Designing a minibinder against the phosphatase YfkJ

A phenylalanine on a loop is the landmark of this site on YfkJ, a low molecular weight protein-tyrosine-phosphatase from Bacillus subtilis. The site also takes in a helix bearing both charged and nonpolar side chains, an arginine on a strand, and a loop with a tryptophan.

The target sequence is: MISVLFVCLGNICRSPMAEAIFRDLAAKKGLEGKIKADSAGIGGWHIGNPPHEGTQEILRREGISFDGMLARQVSEQDLDDFDYIIAMDAENIGSLRSMAGFKNTSHIKRLLDYVEDSDLADVPDPYYTGNFEEVCQLIKTGCEQLLASIQKEKQL

The starting design is a helical minibinder of 89 residues: QNFFDLYIEEYREFTRALKHASDSDVEAVVEKLVEILGERFLEAVEDIEDPSDRYAFIAAMAIQNEEAMAVLRELVREYRRHHGHHHHQ

A model of the two together, with the target as the first chain:
């Protein structure tokens, strides 16, 4: 089982959207039994809360379930347990790398690092911008390229 | 409690200040932080190729140590002196 963890600041906007979209993409390719997804936040402010209403609206429109998804804080154990740790922006990366200390971090990358010729390096935080549609489009593209990369690397 | 829960606004401010600092100012900050955090910090910084990731890492390490935070707070004060509430230039 290949494990993917999506990480953003609060685990209510970007990372739950990425988790749900990625899980749906994997299922549509028949990979549900081989790849699993989860998400977590750098901060613990929203622990126990469902995805942000803006993320819920996107997922409902896309016909993608978010049942049972609740915010949690990323742990040092997560850095050992997941094959791929996928951050949304450079600040998420810096936080995750600092948590890793001096351990290997080759499995920690930004989502848009998987997108060749991306106009943006970071997925903007819609908690502050209010623009969930922009985030959705970036996450869809990123998740498609991430899944393709995993399939190639893991010969799926 | 997680340092990011406590210092998220300073973390963002440190990262921004590093992004806009000159290369020589960043080098000076790193030298000071090596004295505080050790040579393994320098090795970790040098392994990060992407500048934005590097600045965020430096800031993230700094919020975990009061002496290191003081170094970054001085950089922020310098940034504010040159970029105030408005720019005439």
């Amino acid at each position: 089982m290949i494990s993917v963890l999506f990480v953003c600041l609060g685990n209510i906007c970007r990372s739950p959207m990425a988790e749900a979209i990625f899980r749906d993409l994997a299922a549509k390719k028949g990979l549900e039994g081989k790849i699993k997804a989860d998400s977590a936040g750098i901060g613990g402010w929203h622990i126990g809360n469902p995805p942000h209403e803006g993320t819920q609206e996107i997922l409902r429109r896309e016909g993608i379930s978010f049942d049972g998804m609740l915010a949690r804080q990323v742990s040092e154990q997560d850095l050992d347990d997941f094959d791929y740790i996928i951050a949304m922006d450079a600040e998420n990366i810096g936080s995750l790398r600092s948590m890793a200390g001096f351990k290997n971090t080759s499995h920690i990358k930004r989502l848009l690092d998987y997108v060749e010729d991306s106009d943006l390096a970071d997925v903007p935080d819609p908690y502050y911008t209010g623009n969930f549609e922009e985030v959705c489009q970036l996450i869809k593209t990123g998740c498609e390229q991430l899944l393709a990369s995993i399939q190639k690397e893991k010969q799926l | 409690q997680n340092f990011f829960d406590l210092y998220i606004e300073e973390y963002r401010e440190f990262t921004r200040a590093l992004k806009h600092a000159s290369d020589s100012d960043v080098e000076a900050v790193v030298e000071k932080l090596v004295e505080i955090l050790g040579e393994r910090f320098l090795e970790a910084v040098e392994d990060i190729e992407d500048p934005s990731d590097r600045y965020a890492f430096i800031a993230a390490m700094a919020i975990q140590n009061e002496e290191a935070m003081a170094v970054l707070r001085e950089l922020v004060r310098e940034y504010r002196r040159h970029h105030g509430h408005h720019h005439h230039q």

Each step mutates the template, meaning the best design so far. All structures and changes in binding are computed predictions, and none has been checked by measurement.

What happens with Y11N, R12H and I48D together? On the binder's first helix, Y11 hydrogen-bonds to target E91 and S95, and R12 forms a salt bridge with E91, while loop residue I48 rests against target R97. Predicted affinity falls. D48 gains a salt bridge to R97, but N11 only grazes its partners and H12 offers E91 a hydrogen bond in place of the bridge. A looser hold around E91 may be responsible, though the mutations cannot be separated.

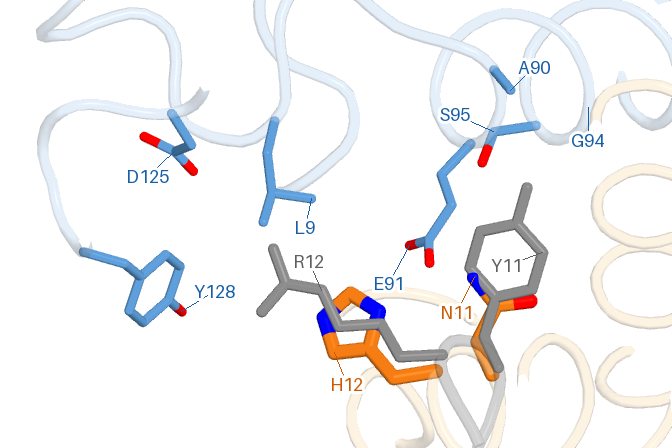
Y11N and R12H near target E91 and S95, with old side chains in gray, new ones in orange and target residues in blue. Only one of the repeated predictions is pictured each time, with dashes for its possible hydrogen bonds; some don't hold up in repeat predictions, and the text doesn't count them.

How about E9D, R40E and F57Y? Binder E9, on helix 1, has no lasting target contact, R40 on helix 3 lies against the target's loop phenylalanine, F102, and F57 on helix 4 meets target R97 and S98. The result is a better predicted binder and becomes the template. The new side chains keep the same partners, so the contacts do not explain the gain.

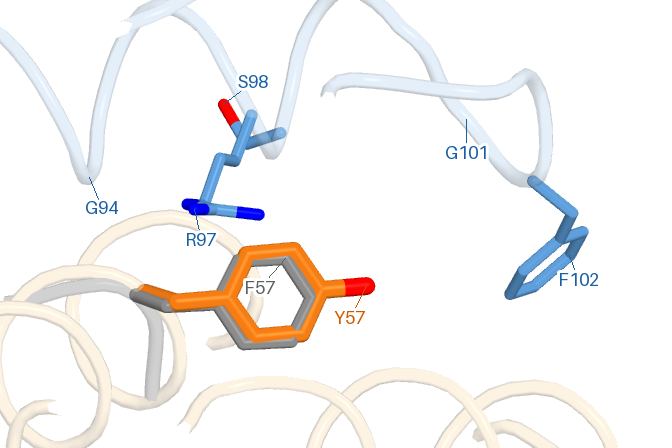
F57Y beside target R97 and S98.

What does I8H do on helix 1, where the isoleucine sits against target L9 and W45? Predicted affinity holds level, and the template stays. Histidine touches the same residues, suggesting that its ring can stand in for isoleucine. Elsewhere, binder M61 reaches target F102 and R12 loses its salt bridge.

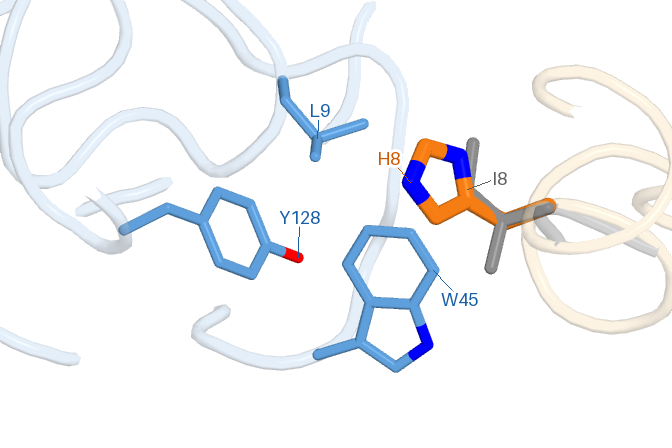
I8H with target L9, W45 and Y128.

And Y11H alone, replacing the tyrosine that bonds to the backbone of target E91 and S95? It is expected neither to help nor to hurt, and is set aside. H11 loses those bonds but still leans on E91, while binder N2 and R12 pick up polar contacts with target Q73 and D125, which may compensate.

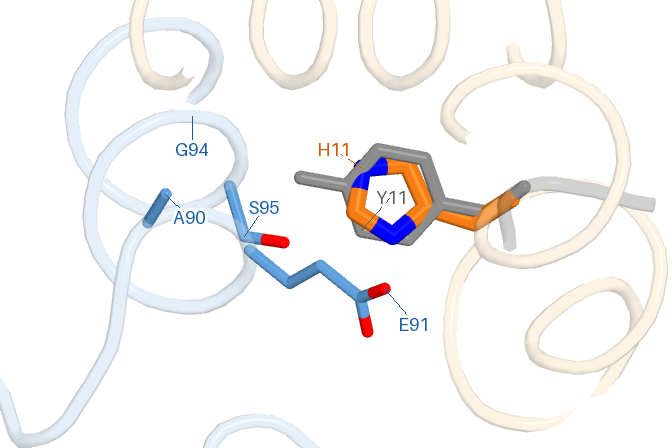
Y11H near target E91 and S95.

Does H88M matter, on helix 5, where the histidine makes no regular contact with the target? Predicted binding is about the same, so the template stands. Methionine also stays off the interface, which probably accounts for the result.

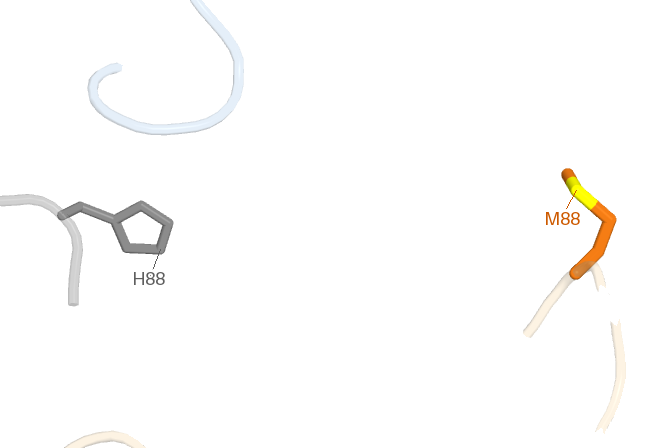
H88M, with the old binder laid onto the new pose and no target residue close enough to draw.

What of E40F, at the binder glutamate that adjoins target F102? Predicted affinity hardly moves, and E40 stays. The new ring also meets F102, while binder Q1 gains contacts and Q64 loses its hydrogen bond to target S98. An aromatic pairing seems to offer no net advantage here.

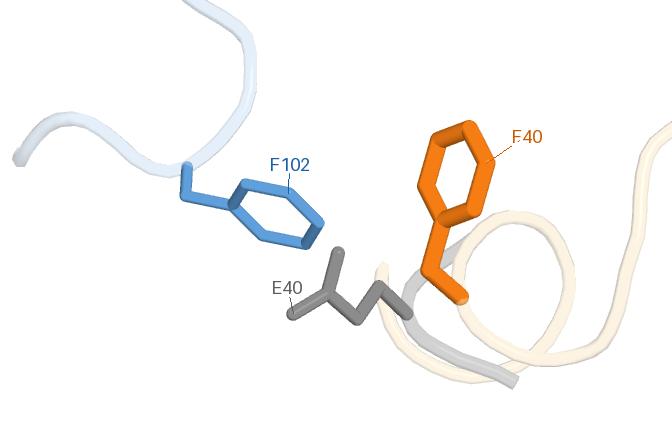
E40F next to target F102.

How does L37F fare, at a helix 2 leucine with no persistent target contact? Predicted affinity rises, and the mutation joins the template. F37 itself only brushes target F102, but binder F41 now settles against it. The benefit may be indirect, with the larger side chain adjusting how its neighbors meet the loop.

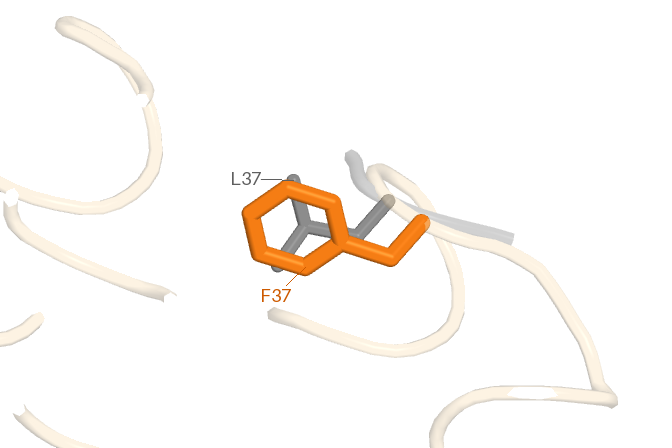
L37F, with no target residue near enough to be drawn.

What follows from Y11N, R12K and M61I? Binder Y11 and R12 hold target E91, Y11 also bonds to S95, and M61 on helix 4 touches target S98 and F102. This is a poorer predicted binder and is dropped. K12 preserves the salt bridge, but N11 leaves the interface, and both I61 and binder A44 lose touch with F102. Either the missing tyrosine or the thinner cover on F102 could be the cause.

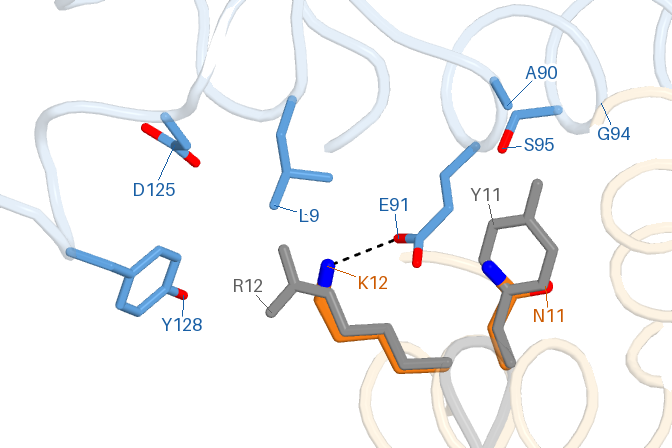
R12K and Y11N near target E91, S95 and D125.

What difference does one extra carbon make in D53E? The aspartate, on helix 4, touches target I93 and forms a salt bridge with R110. Predicted affinity rises sharply, giving a new template. E53 keeps those contacts, fits against target A90 and R110, and adds a salt bridge to R97, despite coming near the like charge of D113. Its longer reach probably helps, through packing, charge pairing or both.

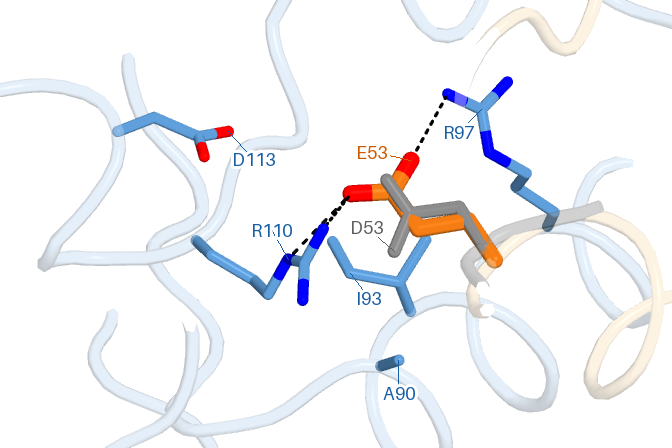
D53E among target A90, I93, R97, R110 and D113.

What about R12V, A44M and S52F? Binder R12 pairs with target E91, A44 on helix 3 contacts F102, and S52 on helix 4 skims A90. Predicted affinity is essentially unchanged, and none is kept. V12 gives up the salt bridge, while the bulkier M44 and F52 find no new partners. The bridge appears dispensable, unless the other mutations mask its loss.

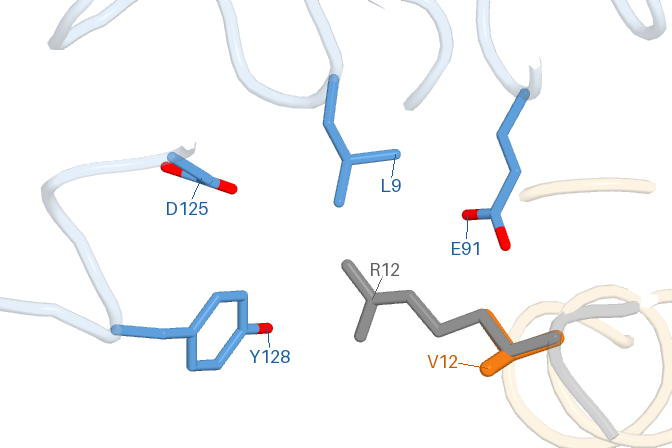
R12V near target E91 and D125.

Where do N2S, E40V and E53I lead? Binder N2, on helix 1, lightly touches target Q73, E40 meets F102, and E53 bridges R97 and R110. The design is a comparable predicted binder, so the template remains. S2 makes only glancing contacts, and V40 stays on F102. I53 has no salt bridges but still nestles against target A90, I93 and R110, hinting that fit matters more than charge here.

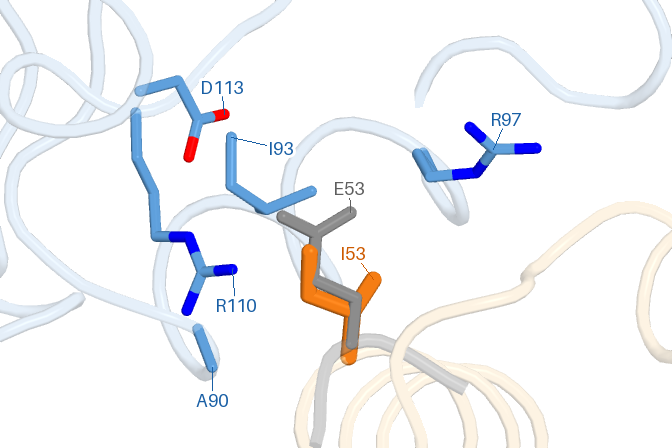
E53I among target A90, I93, R97 and R110.

What if E53W puts a tryptophan in place of that same arginine-bridging glutamate? It is expected to hurt badly, and E53 stays. W53 touches target A90, I93 and R110 without salt bridges, and binder F41, A44 and M61 all part from target F102. The isoleucine design absorbs most of these same losses, so the likelier problem is bulk, with the large ring perhaps shifting how the binder sits.

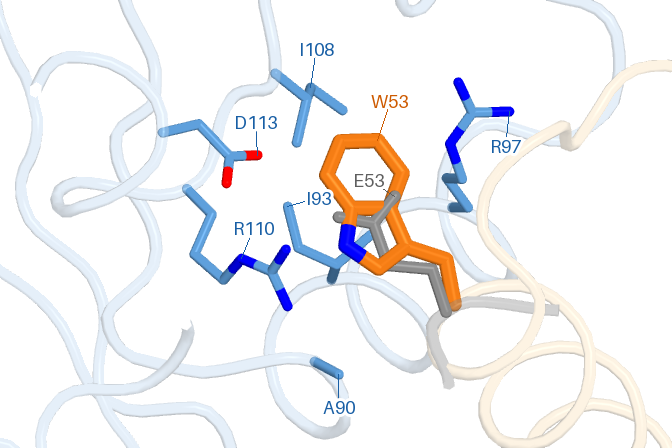
E53W with target A90, I93, R97, I108 and R110.

How do D5V, T15H and E53Q play out? On helix 1, D5 hydrogen-bonds to target G44 and Q73 and T15 grazes E91, while E53 again starts out paired with the target arginines. Predicted affinity stays about level, and the template is retained. V5 lies against target G43 and W45, and H15 bonds to E91. Q53 keeps the glutamate's packing and hydrogen-bonds to target D113, consistent with a position that accepts a neutral side chain of similar size.

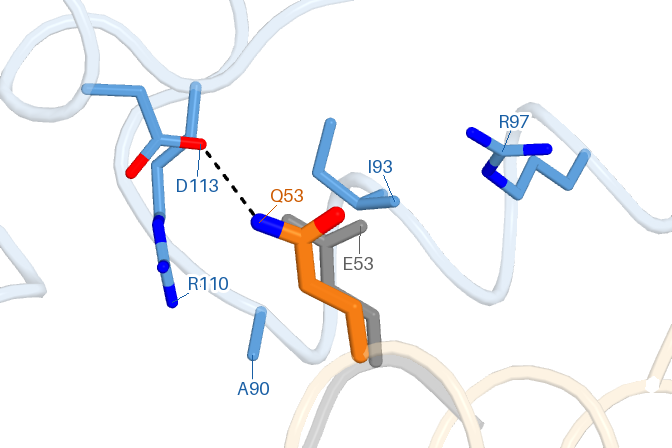
E53Q among target A90, I93, R110 and D113.

Does E40L change things where the binder's glutamate meets target F102? It makes no clear difference to predicted binding and is not adopted. Leucine keeps the contact, while binder A44 loses its own. As with phenylalanine and valine, a greasier residue at position 40 seems to add little.

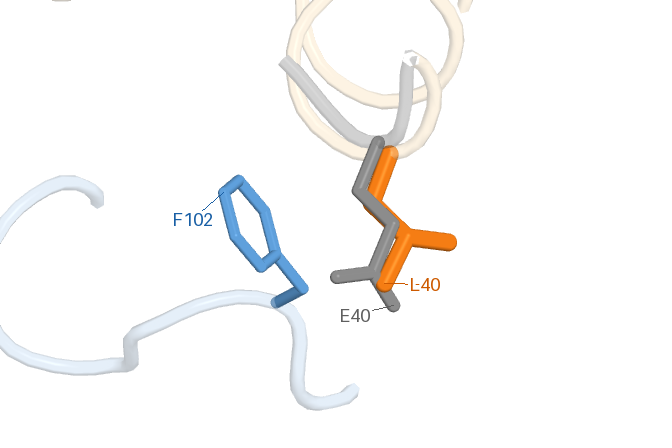
E40L beside target F102.

What comes of Y11N with F37Y and S52M? Binder Y11 bonds to target E91 and S95, while F37 and S52 sit at the fringes of F102 and A90. Predicted affinity is much the same, and the template is unchanged. Y37 and M52 remain marginal contacts, and N11 just brushes S95. Losing the tyrosine is therefore not always costly. The earlier Y11N designs also alter R12, which may matter, but no step isolates that pairing.

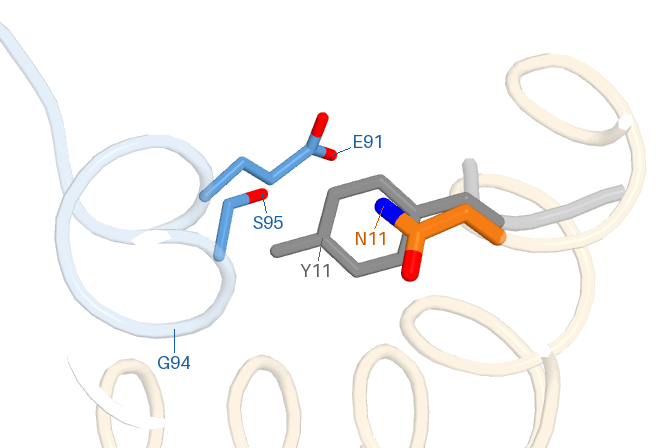
Y11N near target E91, G94 and S95.

The best design overall carries E9D, L37F, R40E, D53E and F57Y. It is a far better predicted binder than the start, with a confidently modelled interface: QNFFDLYIDEYREFTRALKHASDSDVEAVVEKLVEIFGEEFLEAVEDIEDPSERYAYIAAMAIQNEEAMAVLRELVREYRRHHGHHHHQ

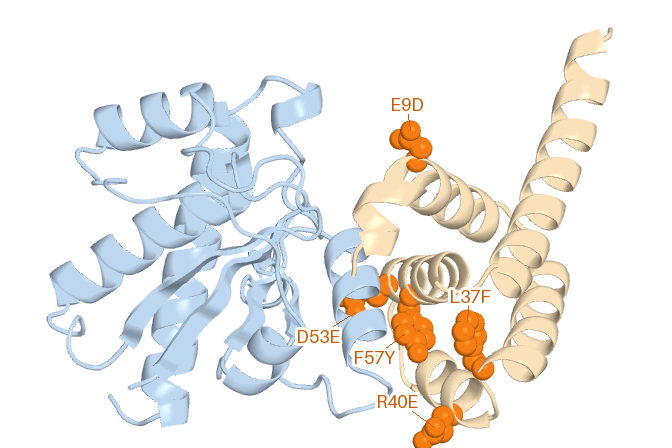
The final complex, with the target in pale blue, the binder in pale orange and side chains that differ from the start as orange spheres.

For this target, the predictions most clearly favor a medium-sized side chain at binder position 53, reaching target A90, I93 and R110. Glutamate serves well, and isoleucine and glutamine appear acceptable alongside other mutations. The shorter aspartate and the bulky tryptophan are the ones to avoid. Binder I48, D50, Y57 and Q64 extend this surface across target R97, R110 and S98.

Around target F102, the predictions favor a largely nonpolar cradle of binder F41, A44 and M61, supported by an aromatic residue at 37, with nothing gained from a hydrophobic residue at 40. On helix 1, nonpolar F4 and I8 cover target I42, L9 and W45, D5 supplies hydrogen bonds, and Y11 and R12 engage E91. Either Y11 or R12 can be replaced in some settings, but both designs that change them together are poorer predicted binders, so keeping at least one is the safer choice.